Reading a minibinder's interface with a DUF3211 protein

The starting design is an 81-residue minibinder that lays its first and third helices against a DUF3211 domain-containing protein from Sulfolobaceae. Every structure and binding effect described here is a computer prediction, not a measurement.

Target sequence: MMKVEKEIKTNQDIDVVMTIFSDPAFTIPQIFPGIASIKCIEPEIFEAEGKFLAFSYKVKGRVYKGVDEVRIIYDSDRGNGILYIRKKDNNTLQIILEHDNKLTAFLGKPYVSSNLDRLAENIDEIIRLERIKRKI

Starting binder: DPQFDGLPMDLLAKLATIALMVADEFYEAGEKHTRTRFIRLFKRDFMRKAKAIGLDPDTSDRYAQESAEIIADDMENVKPN

The predicted pose of the binder on its target:
Amino acid sequence: MMKVEKEIKTNQDIDVVMTIFSDPAFTIPQIFPGIASIKCIEPEIFEAEGKFLAFSYKVKGRVYKGVDEVRIIYDSDRGNGILYIRKKDNNTLQIILEHDNKLTAFLGKPYVSSNLDRLAENIDEIIRLERIKRKI
Amino acid sequence: DPQFDGLPMDLLAKLATIALMVADEFYEAGEKHTRTRFIRLFKRDFMRKAKAIGLDPDTSDRYAQESAEIIADDMENVKPN
Repeated sequence: MMKVEKEIKTNQDIDVVMTIFSDPAFTIPQIFPGIASIKCIEPEIFEAEGKFLAFSYKVKGRVYKGVDEVRIIYDSDRGNGILYIRKKDNNTLQIILEHDNKLTAFLGKPYVSSNLDRLAENIDEIIRLERIKRKI
Repeated sequence: DPQFDGLPMDLLAKLATIALMVADEFYEAGEKHTRTRFIRLFKRDFMRKAKAIGLDPDTSDRYAQESAEIIADDMENVKPN
């Protein structure tokens, strides 16, 4: 089981941040490596395809919204997992990814960690641009 | 795993990238190997790539071994000895 987690500080409105992260079309490409396409069948159900070198993979999942938490439960041909997105306080977002496949866990962990580090470093600008795009 | 805890994340990403590049070559070739032969060939190719970008040879060898074992368990064309 891979577990990667990151706490992300932001000056953006945390409730807006949580709303944006509840959209898998935003969240999945930010965290999963090499996502080439994502399609939402329903607002909370997505299918995505990614490519990492010669390895193609497909992910299917569902978003569950709770109080101060978004969960994305997914299945893939490279293993299954749960992505947690949590409001820790008014300036702190916590992201946790748990993934069960041994090969993907060993080789994928630094890539997911790198994506989370990049997200943390650039979160305010990323959210600012997304708010403009969504007119919120 | 625990043996790689504490290494810089950018180093781990480079090592993982090399492992994926080498694995891709074996997946594309599709040639059958015994487990022992696969691990030997994988590590040879891994260490060549790691040396080319100046990675520490002891760290690289440990990562290559662990990677080779995990990939061997995943690969259809790698058979028991």

Much of the site is a helical stretch of the target bearing Leu103, Phe106, Leu107, Pro110 and Tyr111. The binder's first helix meets it with Met9, Leu12, Ala16, Thr17 and Leu20, and also reaches a neighbouring patch from target Phe52 to Phe55. The third helix contributes Tyr63, Glu66, Ile70 and Asp74, while Phe4 joins in from the binder's opening loop. Each mutant is made from, and compared with, the best design so far, called the parent.

Q: Does leucine in place of Asp1, with valine in place of Glu28, weaken binding?

A: Yes, it is predicted to. Leu1 rests against target Phe106, which the aspartate only grazes, while position 28 in the first helix has no lasting contact either way. Binder Ala16 loses target Tyr111. The cost cannot be assigned to either change alone, and neither is kept.

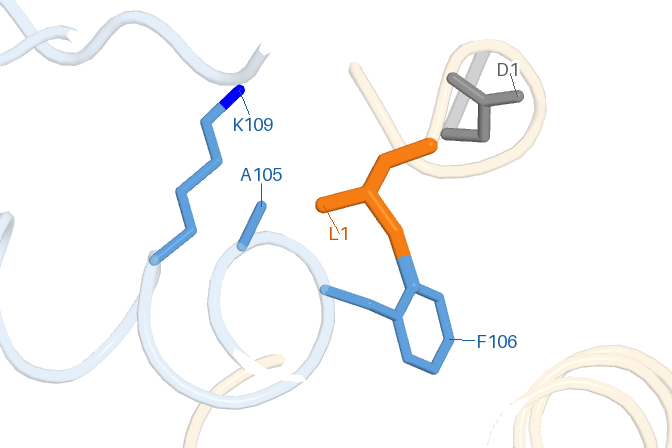
Leucine in place of Asp1 near target Ala105, Phe106 and Lys109, with the old side chain gray, the new one orange and target residues blue. Each close-up shows one of several predicted models, with close polar atoms joined by dashes; the text goes by what most predictions agree on, which may be fewer bonds.

Q: Does alanine in place of Asp74 weaken or strengthen the binder's grip?

A: It greatly weakens the predicted grip. Asp74, in the third helix, lies against target Leu103, and without it the binder cannot be placed reliably. This suggests that the acidic side chain supplies something a methyl group cannot.

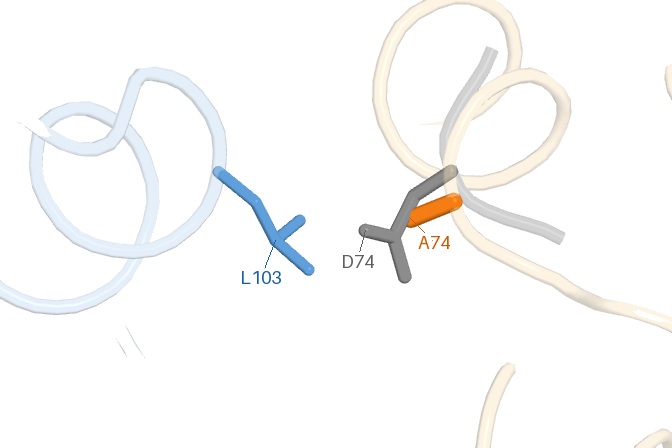
Alanine in place of Asp74, beside target Leu103.

Q: Does methionine in place of Ser67 impair binding?

A: Yes, modelled binding is impaired. The small third-helix serine only brushes target Phe106 and Leu107, whereas methionine presses on both. In the first helix, however, Ala16 and the backbone hydrogen bond of Thr17 let go of target Tyr111, and Leu20 leaves target Phe52. Extra bulk under one helix may unseat the other.

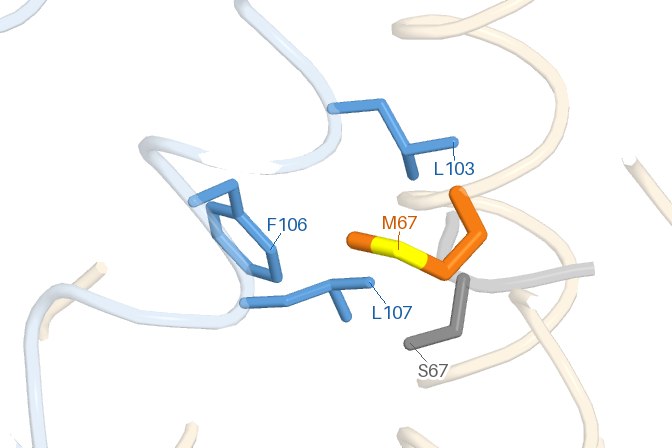
Methionine in place of Ser67, with target Leu103, Phe106 and Leu107.

Q: Does valine in place of Phe4 leave affinity intact?

A: No, predicted affinity drops. Valine still reaches target Phe106 from the loop, but binder Ala16 and Leu20 lose target Tyr111, and binder Tyr63 loses target Leu107. A short branched side chain seems a poor substitute for the broad ring.

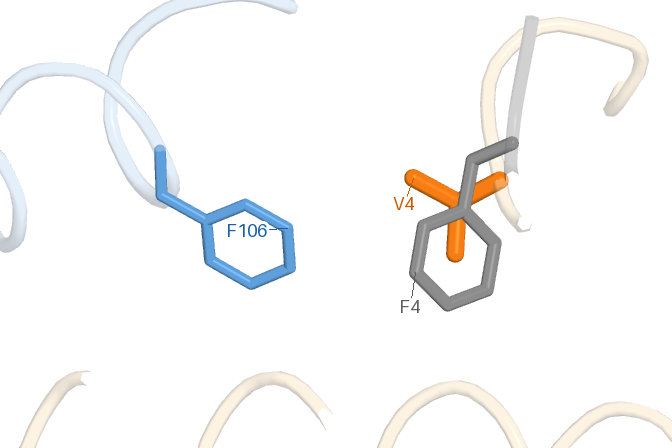
Valine in place of Phe4, beside target Phe106.

Q: Does methionine in place of Phe4 weaken binding?

A: Yes, in the prediction it does. Methionine finds no stable partner where phenylalanine meets target Phe106, and binder Leu20 and Tyr63 lose the same contacts as with valine. Being hydrophobic is apparently not enough here, so the ring's shape may matter.

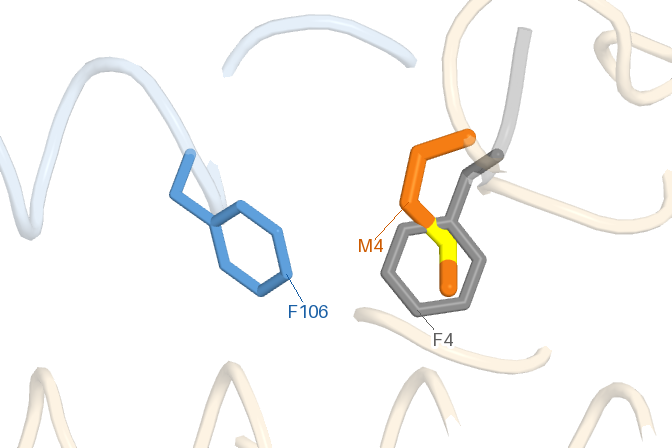
Methionine in place of Phe4, with target Phe106.

Q: Does tryptophan in place of Tyr63 loosen or tighten the grip on the target?

A: It loosens the modelled grip. Both rings reach from the third helix to target Phe106 and Leu107, but with the larger one the binder shifts. Its Met9 trades target Pro110 and Ser113 for Tyr111, which its Ala16 loses. Tryptophan appears to disturb the fit without finding a new partner of its own.

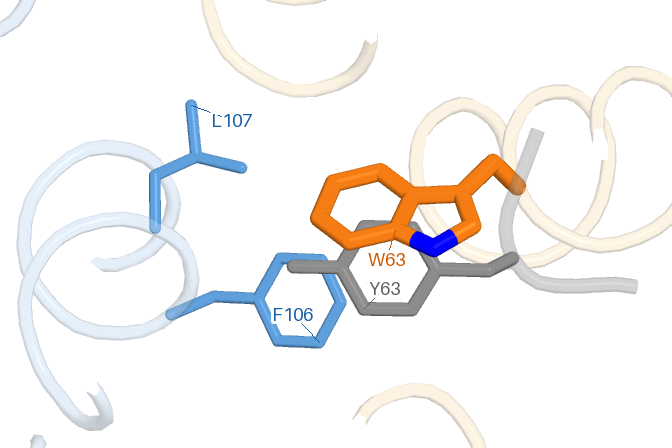
Tryptophan in place of Tyr63, with target Phe106 and Leu107.

Q: Does isoleucine in place of Thr17, with valine in place of Tyr27, impair binding?

A: Yes, predicted binding is severely impaired, and no dependable bound arrangement emerges. In the parent's first helix, Thr17 hydrogen-bonds to target Tyr111 and Tyr27 leans on target Phe55. Isoleucine has no hydroxyl and valine no ring, so either loss, or both, could be responsible.

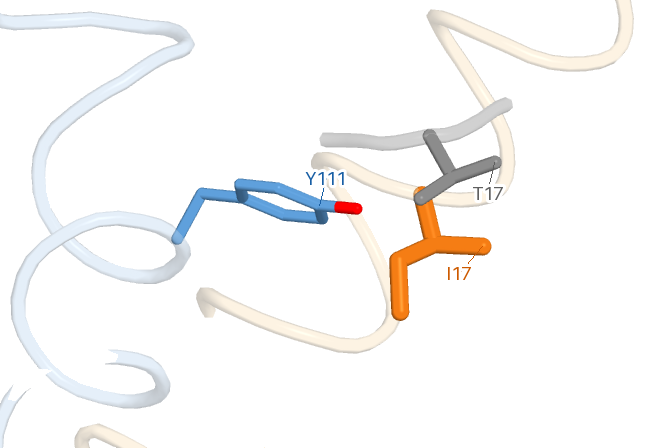
Isoleucine in place of Thr17, beside target Tyr111.

Q: Does asparagine in place of Ser67 leave affinity intact?

A: No, computed affinity falls sharply, and the binder's position becomes uncertain. Asparagine would bring a larger polar group close to hydrophobic target Phe106 and Leu107. Since methionine also fares worse than serine, this spot probably suits a small residue.

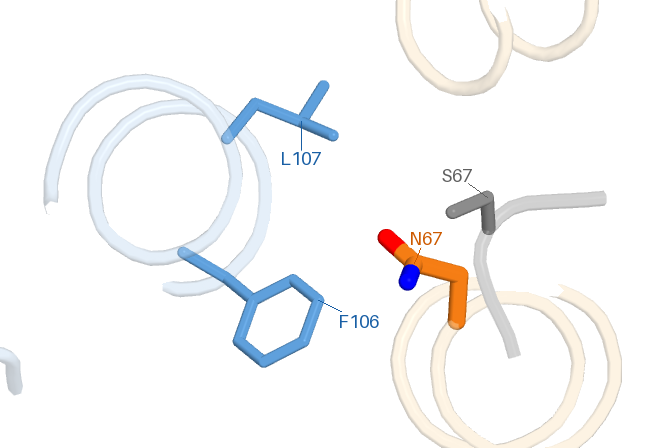
Asparagine in place of Ser67, with target Phe106 and Leu107.

Q: Does aspartate in place of Phe4, with tyrosine in place of Asp24, weaken binding?

A: Yes, it is expected to. In the first helix, Tyr24 keeps the contact with target Ala54 and adds Phe55, but Asp4 gives up target Phe106 and only skims Lys109. The result fits the other replacements of Phe4, although the tyrosine's own effect cannot be separated out.

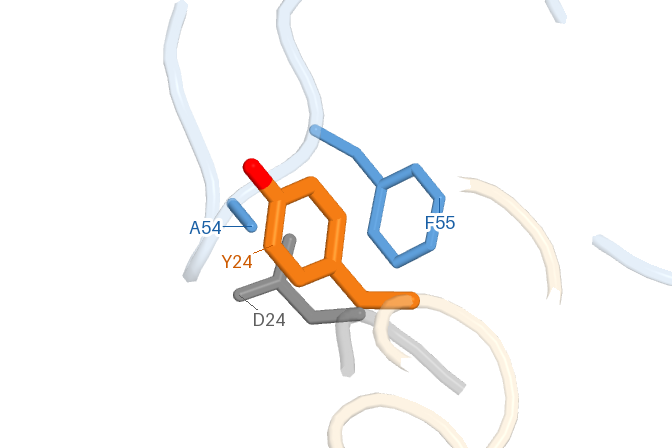
Tyrosine in place of Asp24, with target Ala54 and Phe55.

Q: Does tryptophan in place of Leu12, with threonine in place of Ile71, weaken or strengthen the grip?

A: It greatly strengthens the predicted grip. Leu12, in the first helix, touches only target Pro110. Tryptophan spreads across target Phe106, Leu107, Pro110 and Tyr111 and hydrogen-bonds to the backbone of Leu107. Its wide ring suits a hydrophobic surface, and its ring NH can donate to a backbone carbonyl. Position 71, in the third helix, stays at the fringe near target Leu103. The contacts point toward Trp12, but the changes come together and neither can claim the gain alone.

The binder also resettles, with its Phe4 moving from target Phe106 to Lys109 and Pro110. This mutant becomes the parent, carrying both changes forward.

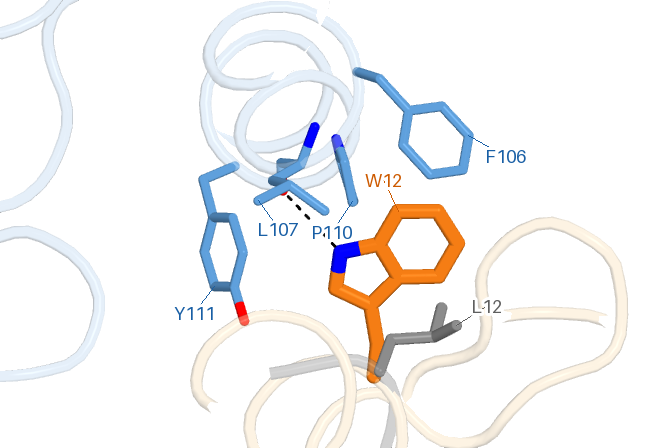
Tryptophan in place of Leu12, with target Phe106, Leu107, Pro110 and Tyr111, and the old binder overlaid on the new pose.

Q: Does aspartate in place of Ile70 impair binding?

A: No, it improves predicted binding. Aspartate stays against target Lys102 and Leu103 while giving up Phe106. Further along the third helix, Asp73 gains a salt bridge to target Lys102, and Asp74 a hydrogen bond to target Asn101. An acidic residue plausibly suits this positively charged end of the site better than a hydrophobic one. Asp70 is carried forward in the new parent.

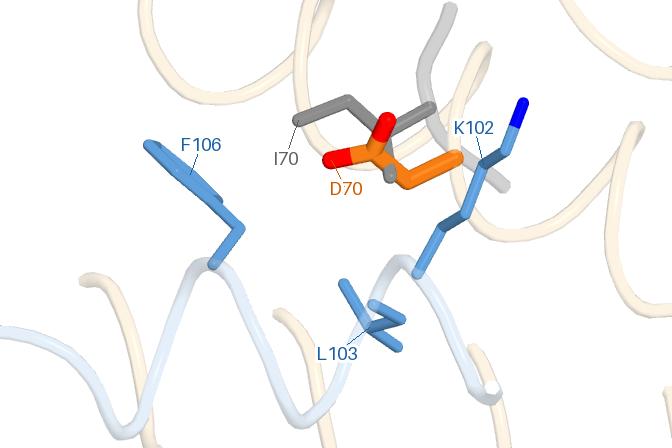
Aspartate in place of Ile70, with target Lys102, Leu103 and Phe106.

Q: Does tyrosine in place of Leu20 leave affinity intact?

A: No, modelled affinity drops. Leucine, in the first helix, nestles against target Phe52, Phe55 and Leu107. Tyrosine keeps these and adds Leu53, Arg78 and a hydrogen bond to Thr104, but binder Trp12 no longer lies snugly on target Leu107. More contacts need not mean a better fit, and the larger ring may crowd this patch.

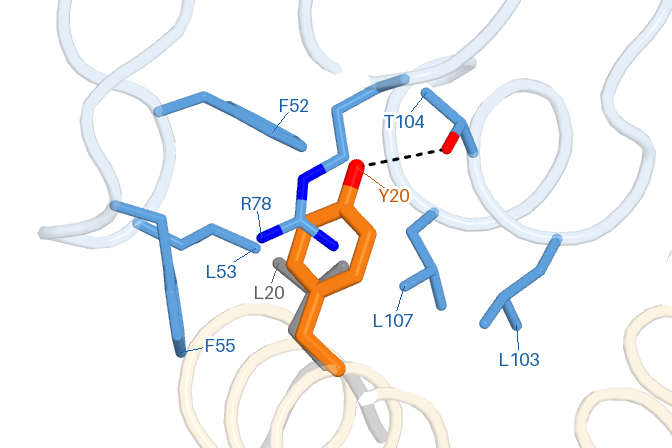
Tyrosine in place of Leu20, among target Phe52, Leu53, Phe55, Arg78, Thr104 and Leu107.

Q: Does valine in place of Phe4, with tryptophan in place of Asp24, weaken binding?

A: Yes, predicted binding is far weaker, with no trustworthy placement on the target. In this parent, Phe4 lies on target Lys109 and Pro110, and Asp24 forms a salt bridge with target Arg78. The mutant removes both the loop's ring and that negative charge, so their shares of the loss are unclear.

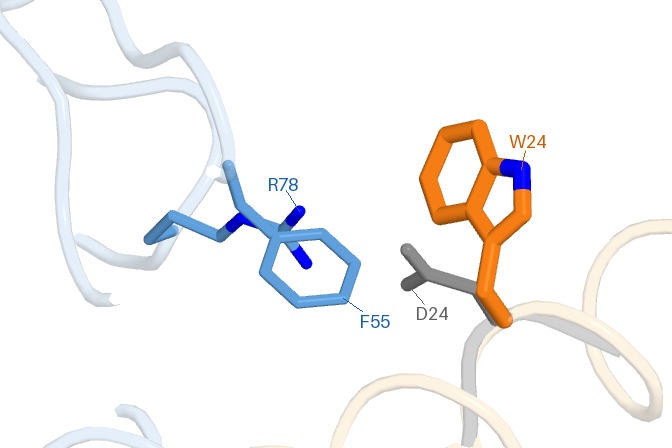
Tryptophan in place of Asp24, with target Phe55 and Arg78, and the mutant overlaid on the parent's pose.

Q: Does glutamine in place of Asp24 loosen or tighten the grip?

A: It loosens the computed grip a great deal. Neutral glutamine loses the salt bridge to target Arg78 and finds no steady partner. The binder shifts, and its Trp12 loses close packing with target Leu107. Because this change comes alone, it suggests that position 24 needs aspartate's charge or short reach, beyond mere polarity.

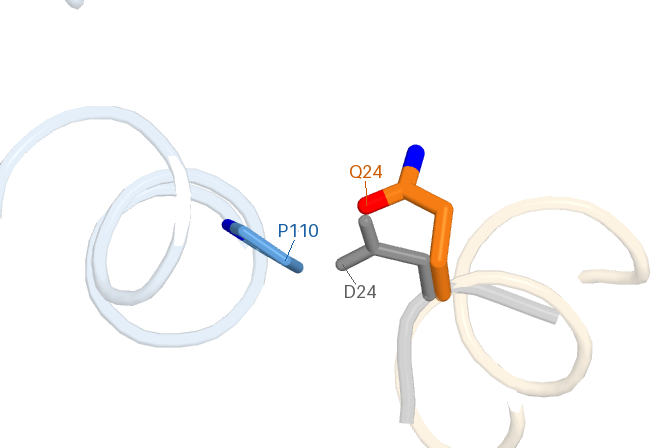
Glutamine in place of Asp24, with target Pro110, and the old binder overlaid on the new pose.

Q: Does valine in place of Trp12, with tryptophan in place of Tyr63, impair binding?

A: Yes, binding is predicted to suffer. Val12 merely grazes target Pro110 and Tyr111, lacking tryptophan's reach and side-chain hydrogen bond. Trp63 keeps the tyrosine's partners, target Phe106 and Leu107. Shrinking position 12 is a plausible cause, but Trp63 alone also sets back the starting design, so both may contribute.

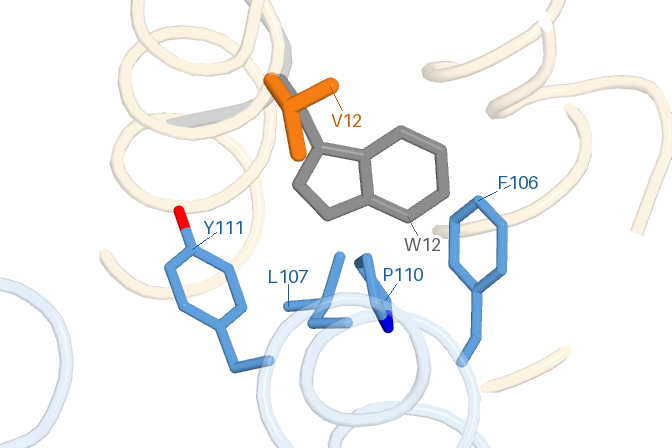
Valine in place of Trp12, with target Phe106, Leu107, Pro110 and Tyr111.

Q: Does leucine in place of Ala16 leave affinity intact?

A: No, predicted affinity drops steeply. Alanine sits against target Leu107, and leucine extends to Phe52 and Leu53 as well. Its first-helix neighbours lose out: Trp12 drops its hydrogen bond to the target backbone, Ala19 leaves target Leu107, and Leu20 leaves target Phe52. Alanine's small size probably lets the helix lie close.

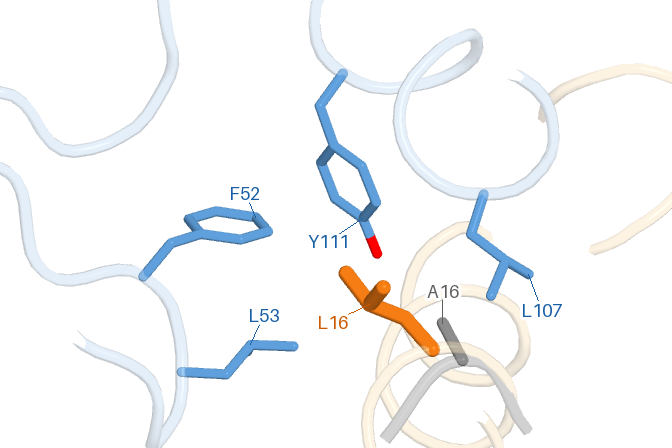
Leucine in place of Ala16, with target Phe52, Leu53, Leu107 and Tyr111.

Q: Does glutamate in place of Asp70, with threonine in place of Asp74, weaken binding?

A: Yes, modelled binding is much weaker. In the parent, Asp74 hydrogen-bonds to target Asn101 and to the backbone of Lys102 and Leu103 at the start of a helix, a natural perch for a carboxylate. Threonine only touches Lys102. Glu70 adds contact with target Phe106, while binder Trp12 loses hold of target Phe106 and Leu107. This mutant by itself cannot separate the two changes.

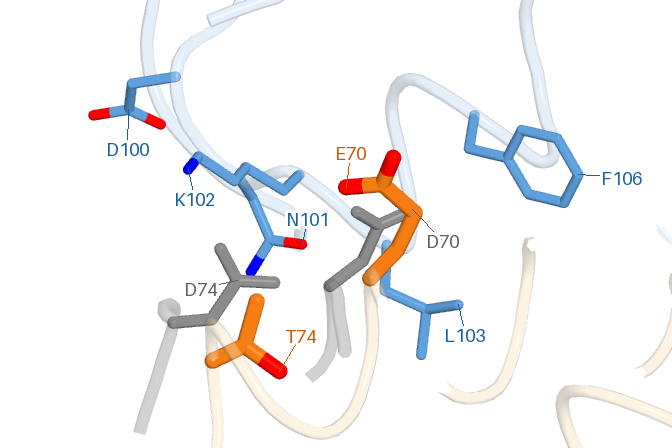
Threonine in place of Asp74 and glutamate in place of Asp70, with target Asp100, Asn101, Lys102, Leu103 and Phe106.

Q: Does glutamate in place of Asp70, on its own, weaken or strengthen the grip?

A: Neither, the predicted grip is essentially unchanged. Glutamate keeps the charge and the contacts with target Lys102 and Leu103, and adds Phe106, while binder Met21 loses target Phe55. This tolerance implicates threonine at position 74 in the previous mutant's large loss. The parent keeps Asp70.

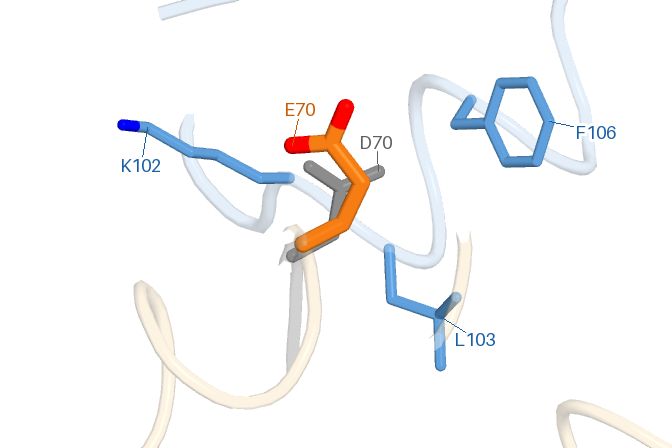
Glutamate in place of Asp70, with target Lys102, Leu103 and Phe106.

The best design of the series has tryptophan in place of Leu12, aspartate in place of Ile70 and threonine in place of Ile71. It is predicted to bind far better than the start, and its interface is modelled with confidence.

Final binder: DPQFDGLPMDLWAKLATIALMVADEFYEAGEKHTRTRFIRLFKRDFMRKAKAIGLDPDTSDRYAQESAEDTADDMENVKPN

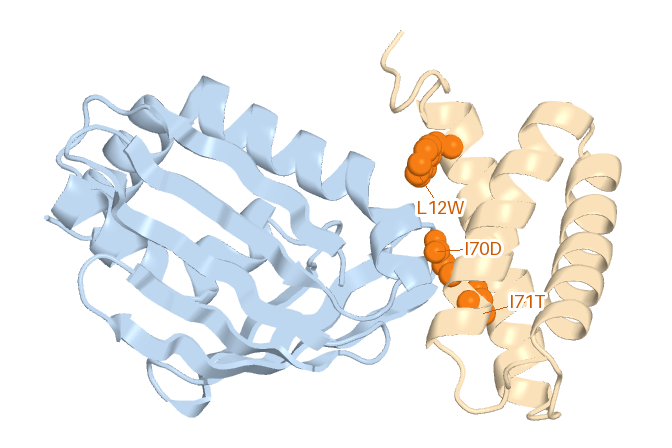
The whole final complex, with the target pale blue, the binder pale orange and the side chains that differ from the start as orange spheres.

For this target, the predictions favor a hydrophobic centre flanked by acidic residues. At the centre, binder Trp12, favored in company with Thr71, covers target Phe106, Leu107, Pro110 and Tyr111 and bonds to the backbone. Around it, the binder does best with phenylalanine at 4, leucine at 20 and tyrosine at 63. On the flanks, the predictions favor Asp24 facing target Arg78, either aspartate or glutamate at 70 joining Asp73 near target Lys102, and Asp74 at the start of the target helix.

They count against removing those charges, giving up the ring of Phe4, or enlarging binder Ala16, Leu20, Tyr63 or Ser67. On this surface, a bigger side chain that gains contacts of its own often costs its neighbours theirs, so positions 16 and 67 in particular are best kept small.